Side-chain changes in a nanobody designed against a Campylobacter ureolyticus enzyme

A tryptophan, with its broad aromatic ring, is the most distinctive residue of this site on phosphoribosyl-ATP pyrophosphohydrolase from Campylobacter ureolyticus. The largely helical surface around it mixes nonpolar side chains with many glutamates and aspartates. All structures and effects on binding described here are computed, not measured.

Target sequence: MELDIIKKVYEWNEQRGLLQKGYKKDLEASFISEELSEFLRSDNVVDDIDALIDSVIFQLGALSKILKSELAVKICFEAVLNANEQKGNKTDKSGKVIKDKSNFIEPQEVIKKVLQDKKG

Starting nanobody sequence: QVQLQESGGGLVQAGGSLRLSCTTSGLIFDIKKVSWFRQAPGEEREFVGAISRRKSITDYADSVKGRFTISRDNAKNTFYLQMNSLKTEDTAVYYCAARLFGFPGPGEEGLYWGQGTQVTVSS

Predicted starting complex, target first:
Amino acid sequence: MELDIIKKVYEWNEQRGLLQKGYKKDLEASFISEELSEFLRSDNVVDDIDALIDSVIFQLGALSKILKSELAVKICFEAVLNANEQKGNKTDKSGKVIKDKSNFIEPQEVIKKVLQDKKG
Amino acid sequence: QVQLQESGGGLVQAGGSLRLSCTTSGLIFDIKKVSWFRQAPGEEREFVGAISRRKSITDYADSVKGRFTISRDNAKNTFYLQMNSLKTEDTAVYYCAARLFGFPGPGEEGLYWGQGTQVTVSS
């Protein structure tokens, strides 16, 4: 069975009514900053891992509050991940360019479209 | 939601010791950190110290370092404030407060607050 962390964090926030309370940047930043501070102050690997995971969970929580759609969170992640995975043209042994069929789309354009589709 | 109840307050002579308890209920697995605060009459509320529910991280105000120790018993959902070498200046109402994972509580500073317990240190 595969862990779907985006879904689990989204549902966790939804079940607690946090999506309805909305996004407040300063508040979300304080949650993430506290976990970074705990990571920096940690003196053992178990607490390192706990703090790093909590930081990721808070960041996914913030994205869930902004986007209010589990699918939208996944789309935005995919856009950034695909951009990081983009490959340049490669050549075969004869020197011919191997056409990379990936269509690069700037992650910010995908994010803007996701936000425009939700604009209310 | 989380509910907190302090206990263990009372009257104690200077130099003595007292242990406060903060028992938690409700969304206990959502608790990130429990903090202790105190407020003397006519003064602003003062941070005393805090403990992570899971991590080995504690924090103390300078005025209590070396005298006060915060601990936890996760099996009992209880947090403790051990106060040693008490001074008359430690006289206050002591509050425990919880910070939850992922959202603010309804109380001041976005925390869930207990109702407080009185500690009186006589000379």
């Amino acid at each position: 069975m595969e862990l779907d962390i985006i879904k689990k964090v989204y549902e966790w926030n939804e079940q607690r009514g946090l999506l309805q309370k909305g996004y407040k940047k300063d508040l979300e930043a304080s949650f993430i900053s506290e976990e970074l501070s705990e990571f920096l102050r940690s003196d053992n690997v178990v607490d390192d891992i706990d703090a790093l995971i909590d930081s990721v969970i808070f960041q996914l929580g913030a994205l869930s509050k902004i986007l209010k759609s589990e699918l939208a969170v996944k789309i935005c992640f995919e856009a950034v991940l695909n951009a990081n995975e983009q490959k340049g043209n490669k050549t075969d042994k004869s020197g011919k360019v191997i056409k990379d069929k990936s269509n690069f789309i700037e992650p910010q354009e995908v994010i803007k479209k996701v936000l425009q589709d939700k604009k209310g | 939601q989380v509910q907190l109840q302090e206990s263990g307050g009372g009257l104690v002579q200077a130099g003595g010791s007292l242990r406060l308890s903060c028992t938690t209920s409700g969304l206990i697995f959502d608790i990130k950190k429990v903090s202790w605060f105190r407020q003397a009459p006519g003064e602003e509320r003062e941070f005393v110290g805090a403990i992570s529910r899971r991590k080995s991280i504690t924090d103390y105000a300078d005025s209590v370092k070396g005298r006060f120790t915060i601990s936890r018993d996760n099996a009992k959902n209880t947090f403790y404030l051990q106060m040693n070498s008490l001074k008359t200046e430690d006289t206050a109402v002591y509050y425990c407060a919880a910070r939850l994972f992922g959202f603010p509580g309804p109380g001041e500073e976005g925390l869930y607050w207990g109702q407080g317990t009185q500690v009186t240190v006589s000379s």

Numbering runs sequentially along each chain and follows no antibody scheme. At the start, the nanobody's CDR1 and CDR2 face acidic target residues with lysines and an arginine, while its CDR3 meets target W12, L18, L27 and F58. Changed positions always belong to the binder, and each variant is made from, and compared with, the best design so far.

The first variant changes K to F at position 32 in CDR1 and F to I at position 101 in CDR3, for a large predicted loss. Binder K32 forms salt bridges with target E35 and E38, which phenylalanine cannot do. Binder F101 lies against target W12, D54 and F58, where isoleucine offers less surface. The variant cannot be placed reliably on the target, so its own contacts are unknown.

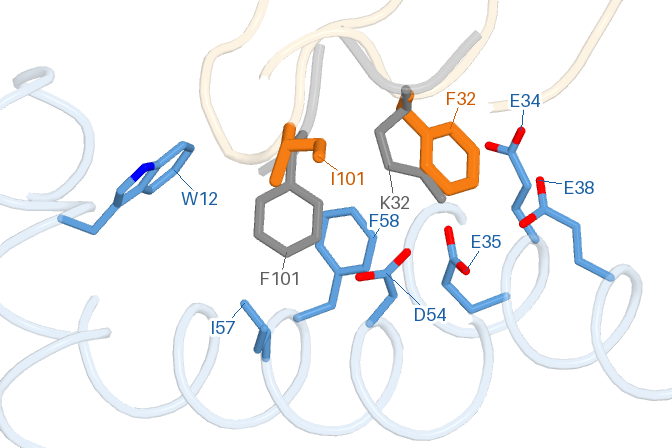
K to F at 32 and F to I at 101, laid onto the earlier pose near target W12, E35, E38 and F58, with old side chains gray, new ones orange and target residues blue. Each close-up shows one of several predicted models, with close polar atoms joined by dashes; the text goes by what most predictions agree on, which may be fewer bonds.

Changing R to M at position 54 in CDR2 and F to K at position 103 in CDR3 is expected to hurt greatly. Methionine lacks the charge that pairs binder R54 with target D50 and D54, and lysine puts a charge where a ring rests on target L18. Either could be responsible, and no dependable complex emerges.

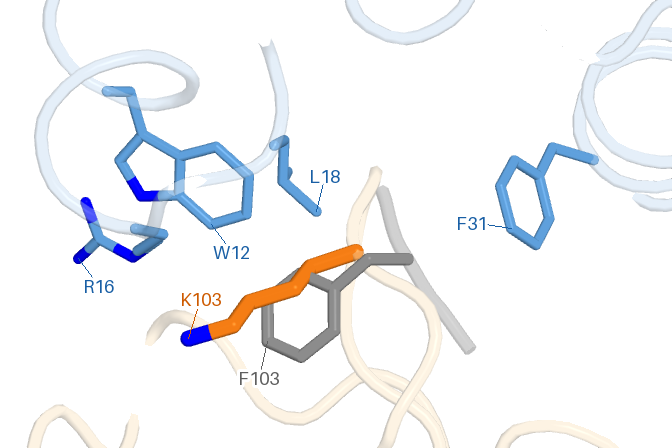
F to K at 103, with target W12, R16, L18 and F31.

F to L at position 101, with G to Q at position 102, gives a predicted loss. Leucine keeps the nonpolar character beside target W12 and F58 but gives up the flat ring. Binder G102 hydrogen-bonds through its backbone to target K65, and a side chain here might crowd the loop or restrict its shape. The variant's position on the target is uncertain.

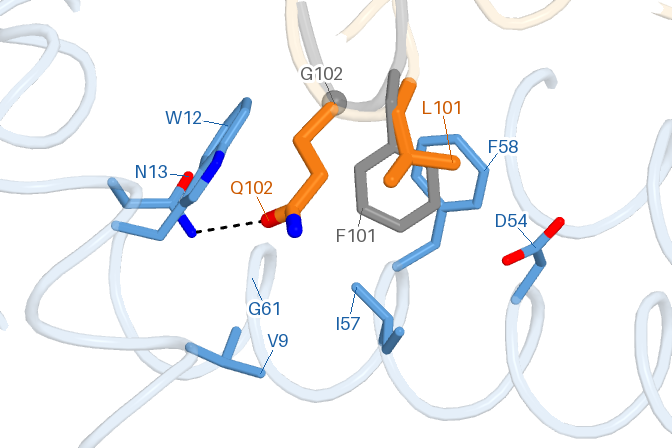
F to L at 101 and G to Q at 102, with target W12, N13, D54 and F58.

K to L at position 32 and G to L at position 102 are together expected to hurt. The first removes the charge facing target E35 and E38, and the second adds bulk at the backbone contact with target K65. With no trustworthy model of the complex, their effects cannot be separated.

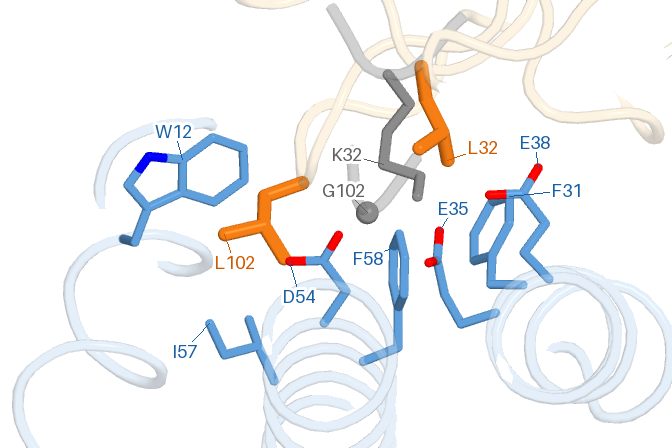
K to L at 32 and G to L at 102, with target W12, F31, E35 and E38.

In CDR2, K to S at position 55 and I to Y at position 57 bring a large predicted loss. Binder K55 bridges target E35, E38 and D54 while lying along D47, D50 and A51. Serine has neither the reach nor the charge for this, and tyrosine is bulkier than the isoleucine touching target E38. The variant finds no clear docking position.

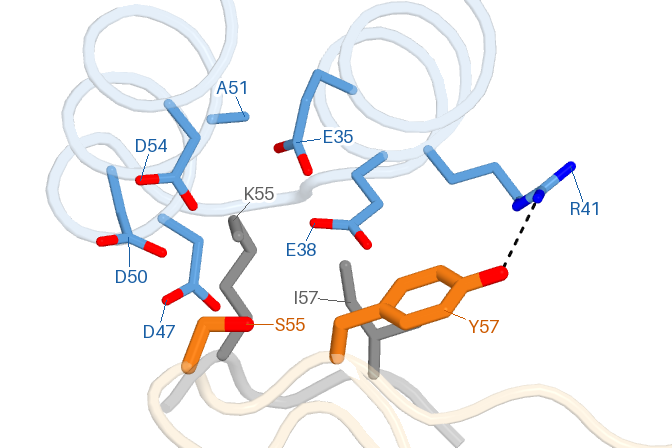
K to S at 55 and I to Y at 57, with target E35, E38, R41, D50 and D54.

F to Y at position 103 and P to Y at position 104 yield a predicted gain, and both are carried forward. Binder Y103 keeps the contact with target L18. Where proline touched only target L27, Y104 lies against K24, L27, E28, F31 and K65, and hydrogen-bonds to E28 and the backbone of K24. A ring with a polar tip plausibly suits this mixed surface, although the two changes are not tested apart.

Other contacts shift as well. Binder S52 gains a hydrogen bond to target E38, and binder R53 gains salt bridges to target D50 and D54. Binder D30 loses its bridge to target R16, and binder K55 loses its bridge to target E35 and its packing on E38.

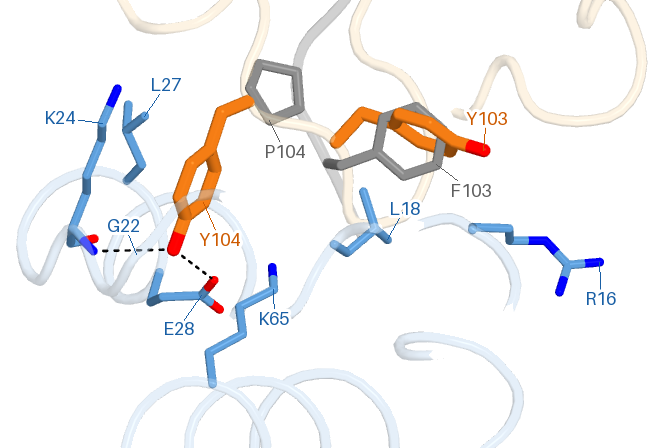
F to Y at 103 and P to Y at 104, with target L18, K24, L27, E28 and K65.

A large predicted loss follows G to L at position 102 with Y to W at position 104. Tryptophan is larger than tyrosine and lacks its hydroxyl, so it may not reproduce the hydrogen bonds to target K24 and E28. Leucine again replaces the glycine that bonds to target K65. The modelled complex is too uncertain to show which matters.

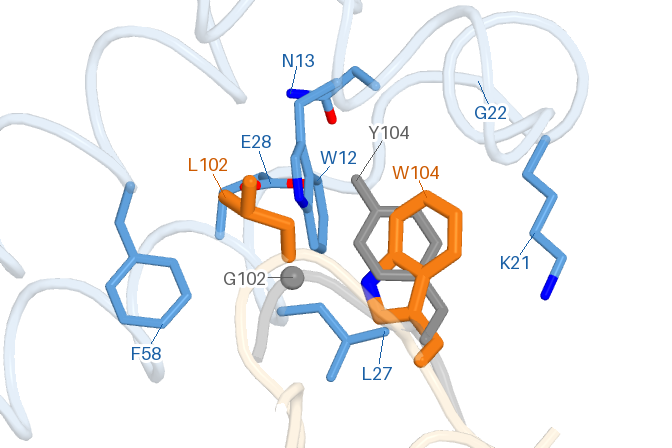
G to L at 102 and Y to W at 104, with target W12, L27, E28 and F58.

F to R at position 101 and Y to G at position 103 are expected to hurt severely. Binder F101 sits against target W12, D54, I57 and F58, whereas arginine only grazes W12, D54 and F58. Glycine makes only glancing contact around target L18, where tyrosine had packed. Binder D30 regains its bridge to target R16, but this apparently cannot offset the loss of the rings.

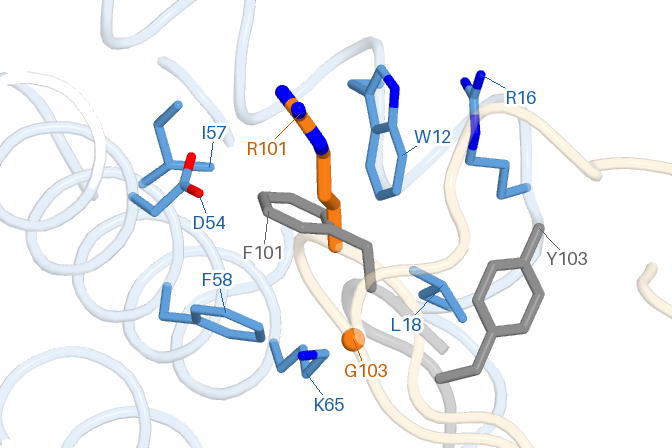
F to R at 101 and Y to G at 103, with target W12, L18, D54, I57 and F58.

The variant with F to P at position 101 and Y to F at position 103 shows a large predicted loss. Phenylalanine already met target L18 in the starting design, so suspicion falls on proline, which stiffens the backbone and removes the aromatic contact with target W12 and F58. This remains an inference, as no reliable arrangement is found.

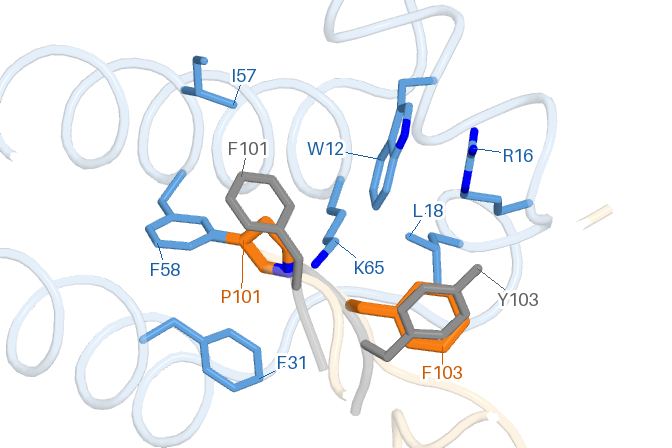
F to P at 101 and Y to F at 103, with target W12, L18, I57 and F58.

Y to R at position 104 and P to Y at position 106 are expected to hurt badly. Arginine could pair with target E28, but it would trade a ring for a positive charge near target K24 and K65. Binder P106 has no persistent target contact, though it may help shape CDR3. The new contacts cannot be established.

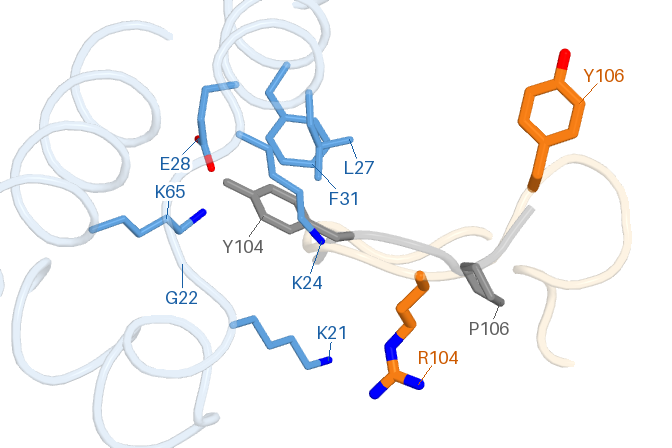
Y to R at 104 and P to Y at 106, with target K24, L27, E28, F31 and K65.

I to L at position 57 and F to W at position 101 are expected to help, and both join the best design so far. Binder L57 keeps the contact with target E38 and also reaches R41. Binder W101 stays against target W12, D54 and F58, though no longer target I57. Its broader ring may fit this aromatic patch better, but neither change can be credited alone.

Elsewhere, binder D30 again packs against target W12 and bridges to R16, and binder K55 recovers its bridge to target E35. The hydrogen bond from binder S52 and the salt bridges from binder R53 disappear.

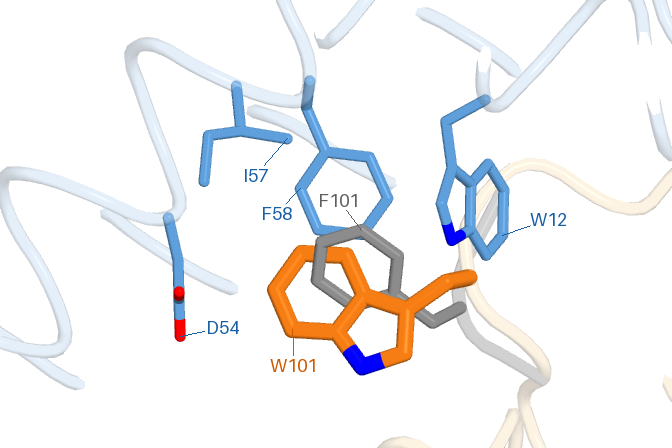
F to W at 101, with target W12, D54, I57 and F58.

Changing K to R at position 33 and R to P at position 99 produces a large predicted loss. Both original residues form salt bridges with target E34, and binder R99 also rests on target F31. Arginine preserves the charge at 33, but proline removes it at 99 and may distort the base of CDR3. No convincing binding geometry results.

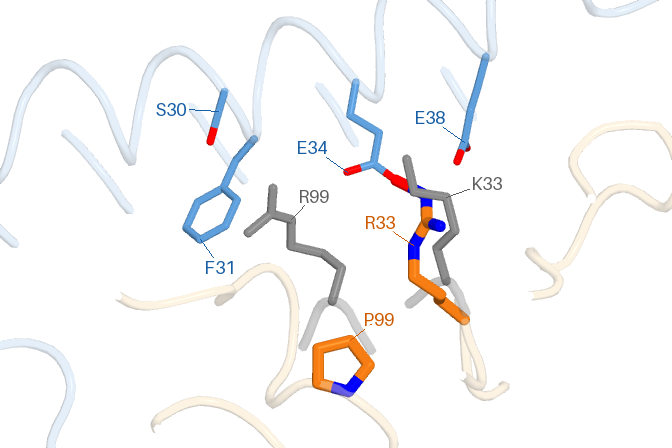
K to R at 33 and R to P at 99, with target S30, F31, E34 and E38.

With G to E at position 102 and Y to N at position 103, the predicted loss is large. Glutamate might seem a partner for target K65, but the existing bond comes from the binder's backbone, and there may be little room for a side chain. Asparagine lacks the ring that now lies against target R16 and L18. The variant's placement is unresolved.

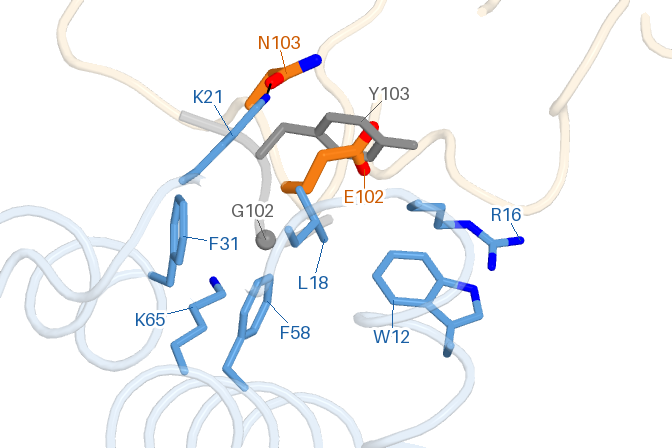
G to E at 102 and Y to N at 103, with target W12, R16, L18 and K65.

D to M at position 30 in CDR1, with W to H at position 101, is expected to hurt considerably. Methionine cannot keep the salt bridge to target R16. Histidine is aromatic, but smaller and more polar than tryptophan, and probably covers target W12 and F58 less well. The complex is not modelled with confidence.

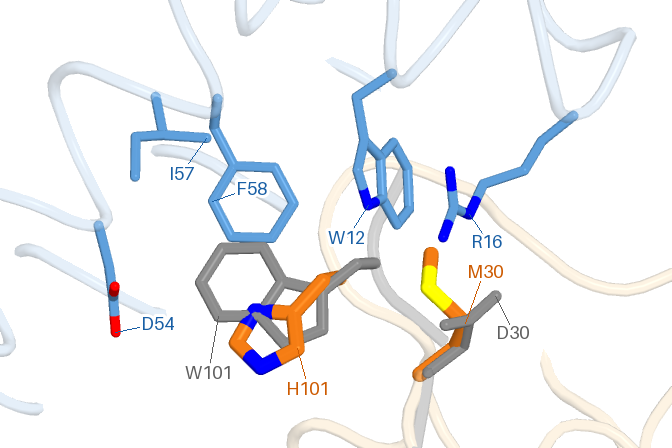
D to M at 30 and W to H at 101, laid onto the earlier pose near target W12, R16, D54 and F58.

S to E at position 56 and R to K at position 99 give a large predicted loss. Like the serine, binder E56 hydrogen-bonds to target D47, doing so through its backbone, and binder K99 retains the contacts with target F31 and E34. Binder D30 no longer packs on target W12, nor binder D59 on target R41. These small differences explain little, though a new negative charge near target D47 may be unfavorable.

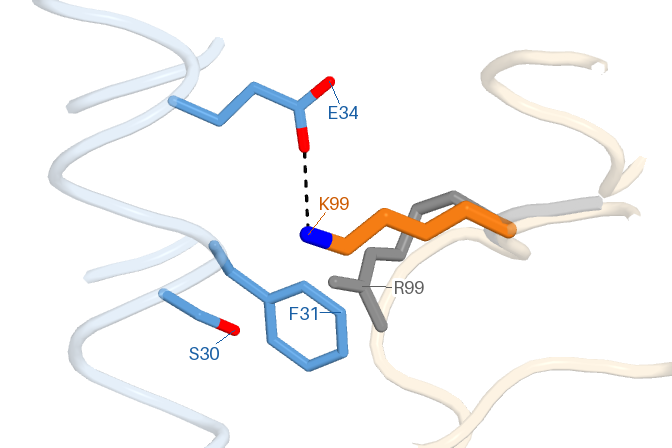
R to K at 99, with target S30, F31 and E34.

The best design overall carries L57, W101, Y103 and Y104. It represents a large predicted gain over the start, and its modelled interface is moderately confident.

Final nanobody sequence: QVQLQESGGGLVQAGGSLRLSCTTSGLIFDIKKVSWFRQAPGEEREFVGAISRRKSLTDYADSVKGRFTISRDNAKNTFYLQMNSLKTEDTAVYYCAARLWGYYGPGEEGLYWGQGTQVTVSS

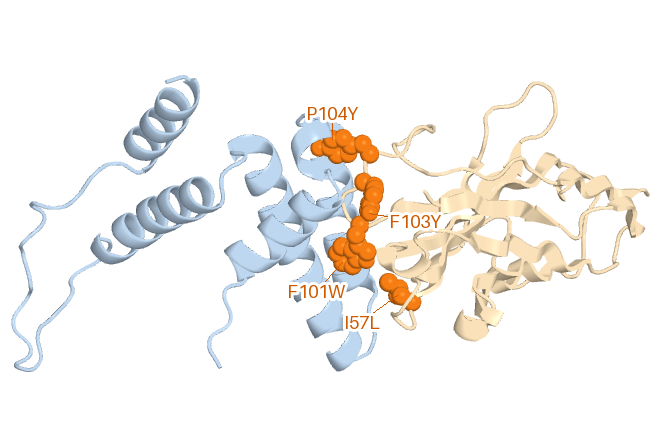
The final complex, with the target pale blue, the binder pale orange and side chains that differ from the start as orange spheres.

The predictions favor a binder that meets this target's acidic stretch with positive charges: K32 and K55 toward target E35 and E38, R54 toward target D50 and D54, and K33 and R99 toward target E34. At the margins, binder D30 pairs with target R16, binder S56 hydrogen-bonds to target D47, and binder L57 lies against target E38 and R41. In CDR3 they favor a large aromatic at 101 against target W12 and F58, glycine at 102 beside target K65, an aromatic at 103 on target L18, and tyrosine at 104 by target K24, L27 and E28. They disfavor neutralizing the basic residues, adding acid at 56, placing a side chain at 102, or replacing the rings with small, aliphatic or charged groups. Because every variant pairs two changes, each single-position preference remains an inference.